# Minibinder variants against an iron-containing alcohol dehydrogenase from Clostridioides difficile

Target sequence: MNFNYNLPVNILFGRGRINDVGKEVSKYGKKVLIVTGKNSTKKTGLLDKTIDLLKDSKIEYEVFDRVEQNPLITTIYSGVEIIKSTGCDCVLGLGGGSIMDAAKSIAFSYKNPGDLNDYIFGIRQGEEALPIILVPTTSGTGSEGNCFAVLTNSETKDKKSIKKNSMYAKASILTQNLWLQCQNI

Starting binder: DDEFEMAAVKVAMRLVYRVAEFLEERGEGRLPKTFVFDVDVPGLGRRARIELNVSNGVVQIQITPL

The predicted pose of the binder on its target:
Amino acid sequence: MNFNYNLPVNILFGRGRINDVGKEVSKYGKKVLIVTGKNSTKKTGLLDKTIDLLKDSKIEYEVFDRVEQNPLITTIYSGVEIIKSTGCDCVLGLGGGSIMDAAKSIAFSYKNPGDLNDYIFGIRQGEEALPIILVPTTSGTGSEGNCFAVLTNSETKDKKSIKKNSMYAKASILTQNLWLQCQNI
Amino acid sequence: DDEFEMAAVKVAMRLVYRVAEFLEERGEGRLPKTFVFDVDVPGLGRRARIELNVSNGVVQIQITPL
């Protein structure tokens, strides 16, 4: 097999690089949907720090914090409804692999109406997504570098991946939390 | 093939984290550097070349199957 992958995502790193999140988001939008987990980013203070940085860059935000492990397709639709009702123009995934997969899928599903399963099974293609910025807190899945998302069908409980080139993040900002995840592996 | 791509990017991201840690510990994250790794892609019996191009605290990734 003879092919090359040039990954179009910019991976930003450095001590304190999270401090650039406002600048990065401002390149793509004025009101961001922050997709994050139920607990961990609140407990560590990462969510509050991110919000303060967005405010410093004059970016409005909404928080969607009800993403479970192996996110459900119905959870994706809940995030899309927040975008529709609030006018967010970009998506920030702040968390682990499931959070990043939800952020990608919400950004895609908002721009591509109908049953998300049709896009998963190739019945419909879709082309666009809202701009995506990712701030990974774990090193497990590699979602911050690819254009895949793994979702759970709420009825069948089947896990299926969706692959769309529009789901590459514009930037993924690596934080010091990487040290903790790398040490445990 | 999708399975290879997912697995290879997973390895690539782990290498990015190690390189970022290495460069940050040395204070060299702003210097242009290229790292090349020939790796086994776990679980697939396949190999890949992963090239990391670092400039000004930004990494760009190229993956070539071997």

All structures and binding outcomes here are computed predictions, and none was measured in an experiment.

## The region around target F13 and R17

The first variant was N56Y, at a binder loop residue that only grazed target R17. It underperformed the starting design in silico and was dropped. The tyrosine came no closer to engaging R17, while binder Y17 lost target L178 and binder V58 lost target N10 and L12. The extra bulk may have shifted the fit without adding anything itself.

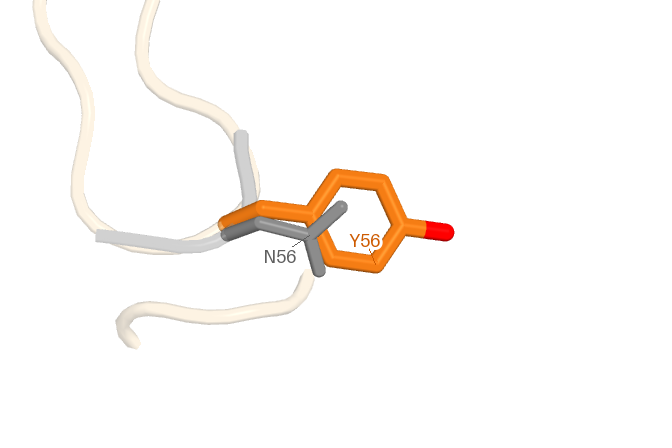
N56Y, with no target residue near enough to draw; close-ups show old side chains in gray, new ones in orange and target residues in blue. Each close-up shows one of several predicted models, with close polar atoms joined by dashes; a bond that most other predictions lack is treated as absent in the text.

R14T+Y17F+E21D+I61Q changed the binder's helix and third strand. R14 had rested on target I185, E21 on W179, and I61 on L7. Binder Y17 had lain among target S139, L174, L178 and C182, hydrogen bonding to E144. Predicted affinity was far lower, so the starting design stayed. F17 now met target L174, Q176 and W179, D21 bonded to Q176, T14 lost I185, and Q61 added a bond to the G145 backbone. Removing the hydroxyl that anchored Y17 is a plausible cause, though it was not isolated.

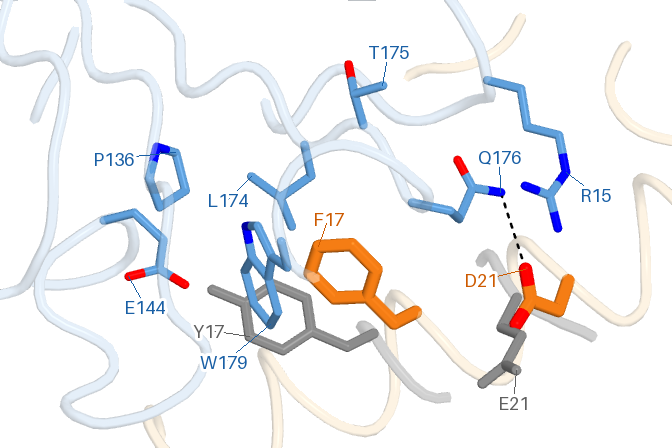
Y17F and E21D, with target residues including E144, L174, Q176 and W179.

V16F+G29L enlarged a helix residue that brushed target I11 and L174 and a loop glycine that brushed F13. The calculation disfavored the pair, and it was not kept. Both new side chains reached target F13, and F16 also met L174, but binder A20 and L23 lost F13. The added bulk seems to have displaced existing packing.

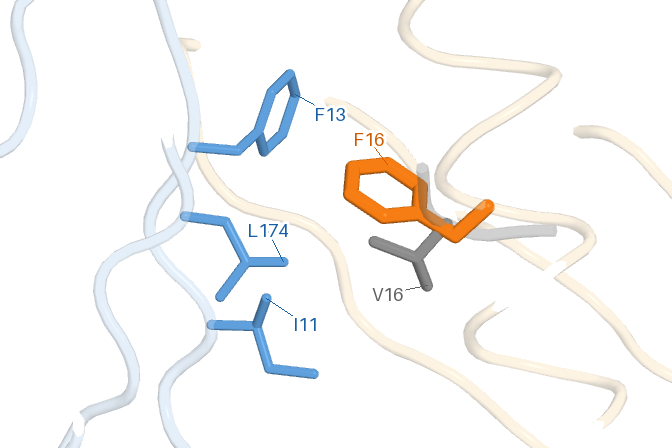
V16F beside target I11, F13 and L174.

T34V altered a residue in the binder's first strand that had no lasting contact with the target. It was superior by the score and became the current lead. The valine stayed clear of the target too, so contacts do not explain the gain. Valine suits β-strands and may have steadied the fold.

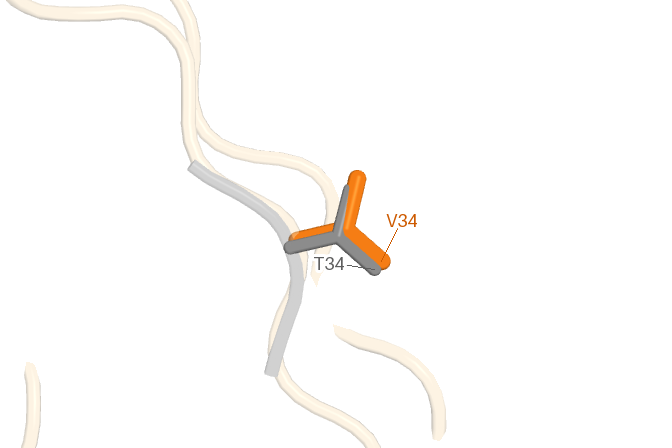
T34V, with no target residue close enough to show.

## The binder helix and the target surfaces beneath it

In K10H+M13R+E24I+P65L, binder K10 had touched target G140, and M13 had nestled against I11, G142, E144 and G145. E24 had met target F13, G14 and W179 and bonded to the R15 backbone, while P65 had rested on Y5. The variant was far inferior by the score and was discarded. It could not be placed reliably on the target, leaving no contacts to interpret. Forcing a charged arginine into the snug methionine site is one suspect among the four mutations.

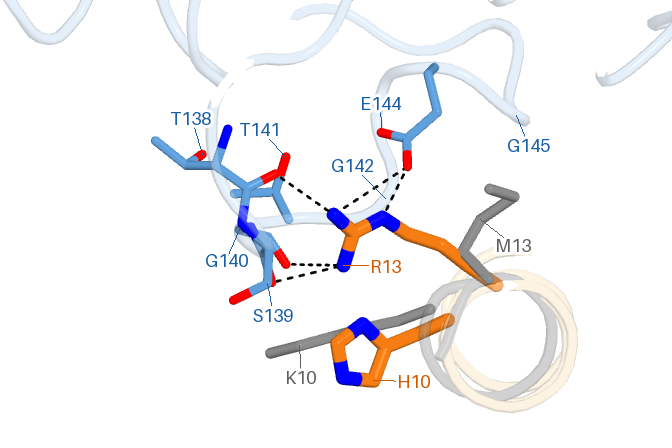
M13R and K10H, with target T138 to G142, E144 and G145.

A20R+Q62M replaced a helix alanine lying against target F13 and W179 and a strand glutamine touching N4. The current lead stayed, as the pair underperformed it badly in silico. R20 still met both aromatic rings and M62 touched target N4 and N6, but binder E24 lost F13 and G14, and binder M13 lost G145. A long side chain in the alanine's space may have pried the helix away.

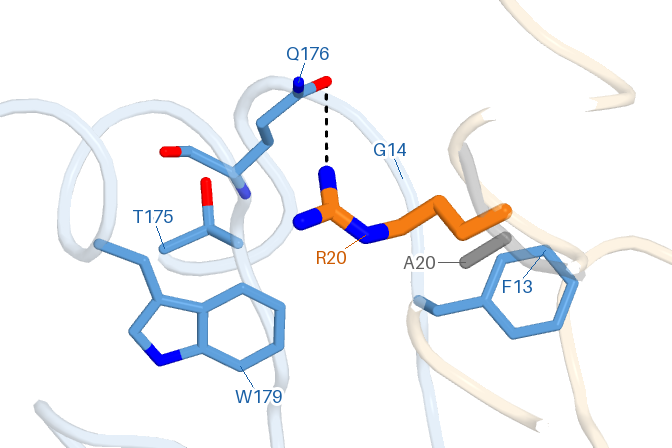
A20R with target F13, G14, T175, Q176 and W179.

E24D+I63S shortened the glutamate that reached target F13, G14, W179 and the R15 backbone, along with a strand isoleucine that lay against Y5. The calculation strongly disfavored it, and neither mutation was kept. D24 formed a salt bridge with target R15 but gave up the glutamate's other contacts. S63 kept its backbone pairing with target Y5 without the side-chain packing, and binder F4 also lost Y5. An exposed salt bridge was probably poor compensation for losses at both sites.

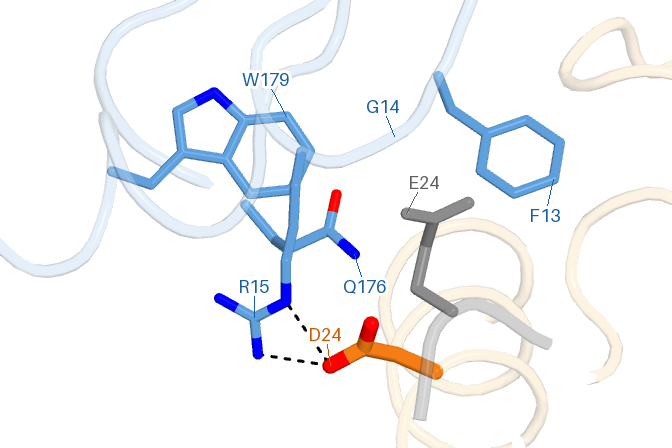
E24D with target F13, G14, R15, Q176 and W179.

## The patch around target F148 and K163

M6R changed a methionine near the start of the binder helix that leaned on target F148. Predicted affinity was lower, and the current lead was unchanged. The arginine kept F148 and added a hydrogen bond to target S161, but binder K10 lost G140 and binder Y17 lost W179. In this background, the new bond apparently did not offset the small shifts along the helix.

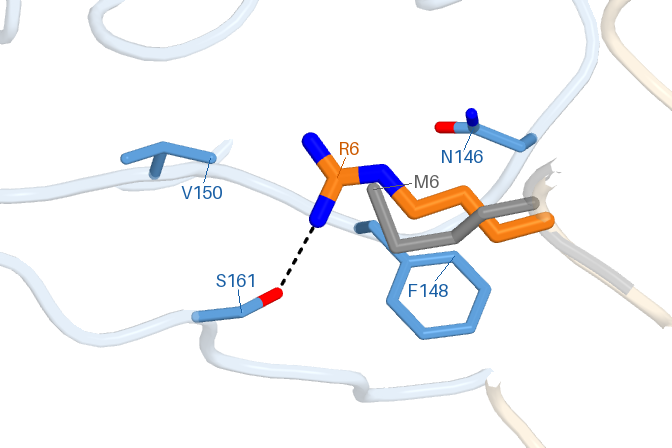
M6R with target N146, F148, V150 and S161.

Next door, E5V removed a glutamate that lay against target Y5 and F148, formed a salt bridge with K163 and hydrogen bonded to Y168. This variant was inferior by the score and was set aside. Valine kept the contacts with target Y5 and F148 but could make neither polar interaction, which likely accounts for the drop.

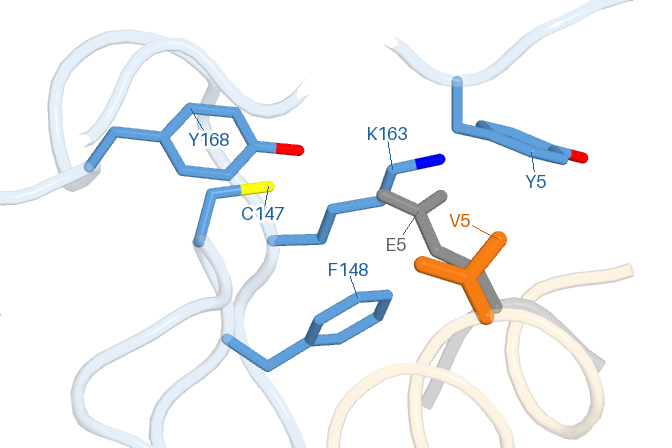
E5V with target Y5, C147, F148, K163 and Y168.

## The binder hairpin and the contacts around it

M6R+N53S+S55H+G57Y again replaced the methionine on target F148, this time with three changes in the binder's hairpin. N53 and S55 had made no persistent target contact, while G57 had hydrogen bonded through its backbone to target F13 and R17. The combination outperformed the current lead in silico, and all four mutations were carried forward. Y57 kept those bonds and laid its ring against target F13. R6 again reached target S161, and S53 and H55 stayed off the target. Since M6R alone had been disfavored, the hairpin changes probably supplied the gain. The new aromatic contact is the most visible candidate, but G57Y was never tested alone.

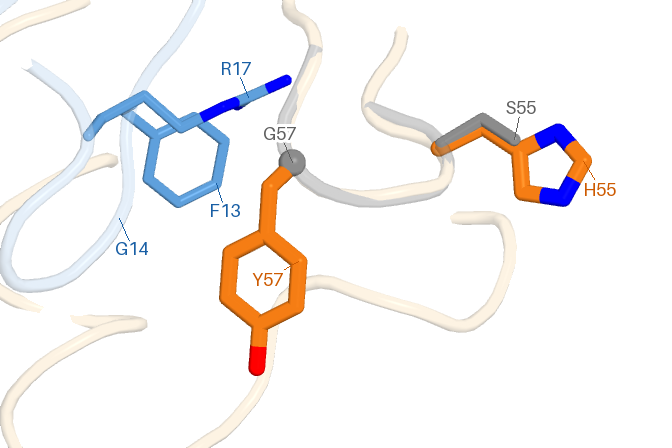
G57Y and S55H, with target F13, G14 and R17.

L23A+R46Q trimmed a helix leucine that pressed on target F13 and changed a loop arginine away from the interface. The calculation disfavored it, so the current lead stood. A23 only skimmed F13, and Q46 remained out of contact. Binder V16 picked up target F13 and L174, but binder Y17 lost S139, L178 and its bond to E144. The leucine may help hold the helix in the position that Y17 needs.

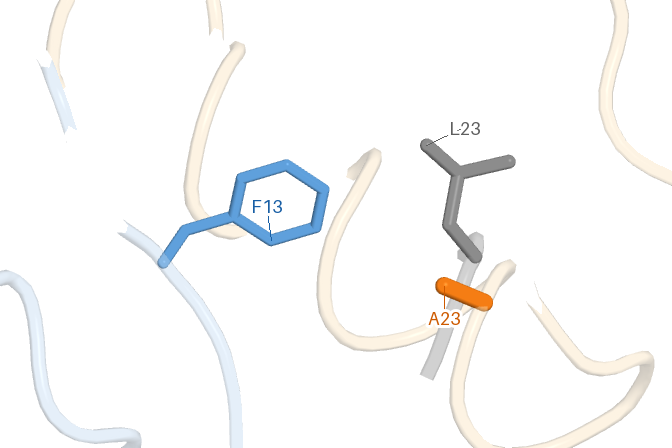
L23A next to target F13.

## The strand pairing at the target's N-terminus

F4M+I61A changed binder F4, which lay on target Y5, and binder I61, which met L7 through both side chain and backbone. Predicted affinity was essentially unchanged, and the pair was not adopted. M4 touched target F3 and Y5, and A61 kept both kinds of contact with L7. Other contacts near the target's N-terminus were traded, perhaps evenly. The backbone pairing at position 61 evidently did not need a large side chain.

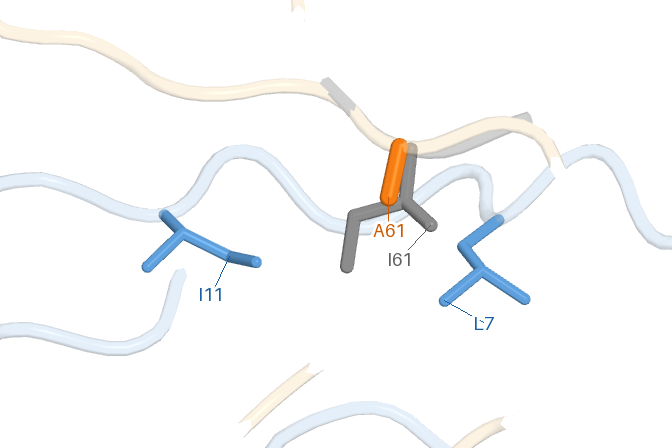
I61A with target L7 and I11.

L66F changed the binder's C-terminal residue, which had no stable target contact. It was about level with the current lead by the score and was not retained. The phenylalanine found no partner either, consistent with a position outside the interface.

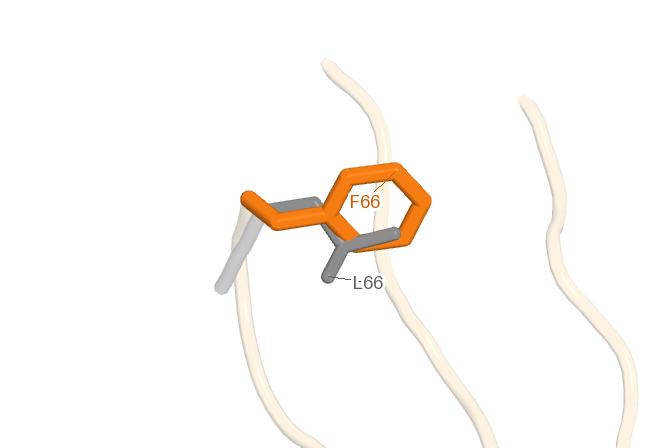
L66F, with no target residue within drawing range.

E5Q+I61S neutralized the binder glutamate paired with target K163 and Y168 and put a small polar residue in place of the isoleucine on L7. It underperformed in silico and was dropped. Q5 hydrogen bonded to both K163 and Y168 but could not form a salt bridge, and S61 kept its contacts with L7. Together with E5V, this suggests that the negative charge matters, although serine beside a leucine may also have been costly.

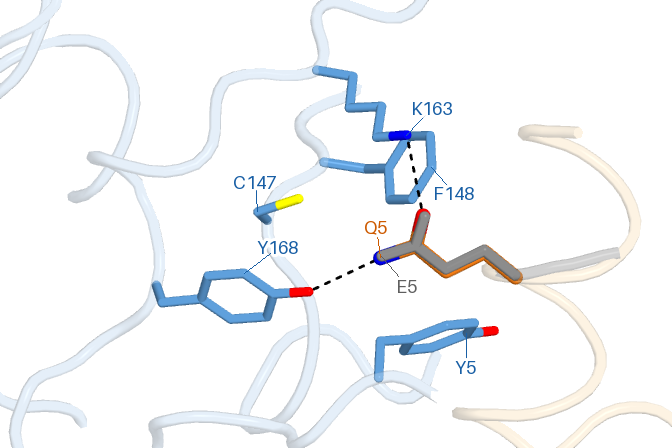
E5Q with target Y5, C147, F148, K163 and Y168.

F4Y added a hydroxyl to the binder ring resting on target Y5. The calculation neither favored nor disfavored it, and the current lead kept phenylalanine. The tyrosine no longer held a consistent target contact, suggesting that this position contributed little.

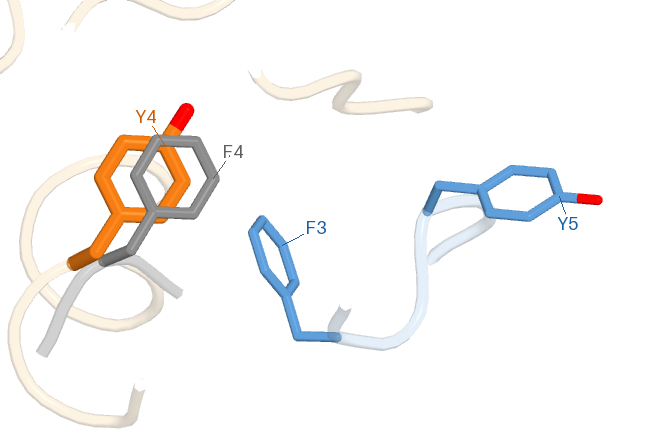
F4Y near target F3 and Y5.

## The binder scaffold and the interface margins

L31Q+E51R changed a loop leucine and a second-strand glutamate, neither in sustained contact with the target. Predicted affinity was higher, and this variant became the current lead. The new residues also stayed off the target, while binder Q62 lost target N6 and I63 lost L7. The contacts offer no explanation, though an effect on the binder's fold or surface charge is possible.

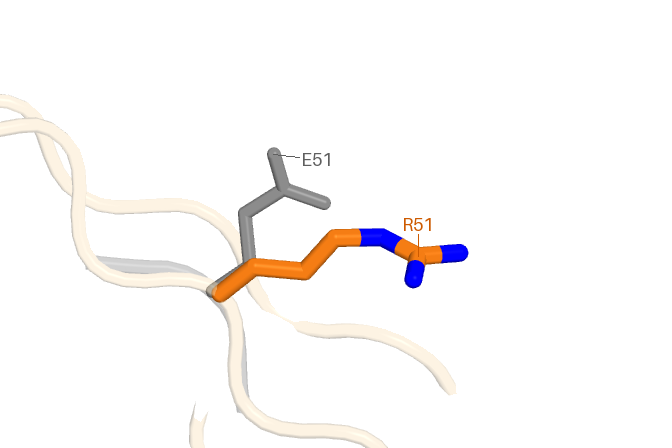
E51R, with no target residue near enough to appear.

V9Y+R18V changed two helix positions. Binder V9 had sat against target L7, G145 and N146, and R18 had loosely approached C182 to I185. The variant was inferior by the score and was not kept. Y9 left G145, reached target F148 and bonded to Y168, while binder E5 lost its own bond to Y168. V18 had no regular target contact. The tyrosine may have been too large for the site and competed with E5.

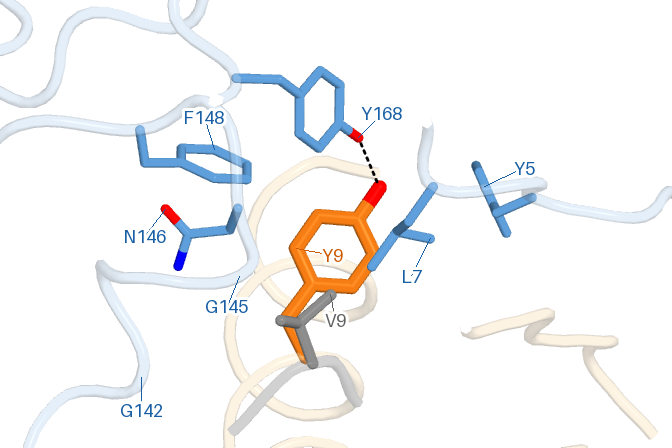
V9Y with target residues including L7, G145, N146, F148 and Y168.

R14Y+P65D replaced the binder arginine on target I185 and the proline on Y5. In silico it performed much like the current lead, which was retained. Y14 kept I185, and D65 hydrogen bonded with the backbone of target F3, but binder F4 and I63 lost Y5. The new strand pairing may simply have balanced the lost packing.

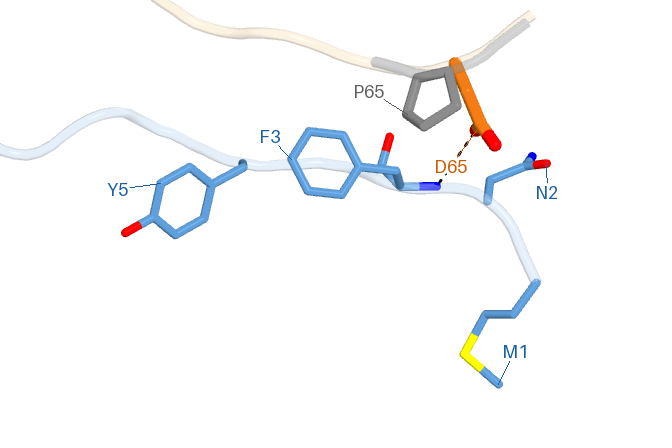
P65D with target M1, N2, F3 and Y5.

## What the target wants from a binder

The best design carried M6R+L31Q+T34V+E51R+N53S+S55H+G57Y. It was far superior to the starting design by the score, and its interface was predicted with confidence.

Final binder: DDEFERAAVKVAMRLVYRVAEFLEERGEGRQPKVFVFDVDVPGLGRRARIRLSVHNYVVQIQITPL

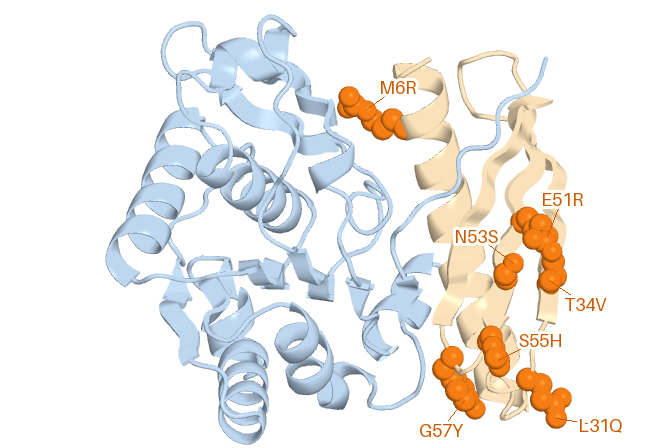
The final complex, with the target in pale blue, the binder in pale orange and side chains that differ from the start as orange spheres.

The predictions favor a binder strand that pairs with the target's N-terminal segment, through backbone bonds from binder V59, I61 and I63 to target I11, L7 and Y5. Alongside it, the helix does best with glutamate at position 5 for target K163 and Y168, a compact hydrophobic residue at 9, methionine at 13 by G142 to G145, and tyrosine at 17 for E144. Around target F13, the favored binder arrangement is a small residue at 20, leucine at 23, a full-length glutamate at 24 and tyrosine at 57. Apart from position 5, these preferences rest on combined mutations and are less certain individually.

The calculations argue against removing the charge at binder position 5, crowding positions 9, 16 and 20, or shortening the side chains at 23, 24 and 63. Binder positions 4 and 66 appear tolerant, as do 14, 61 and 65 in some combinations. A new hydrogen bond or salt bridge often came with lower predicted affinity when existing contacts were lost. Changes away from the interface, at binder position 34 and at 31 and 51 together, were favored without adding any target contact.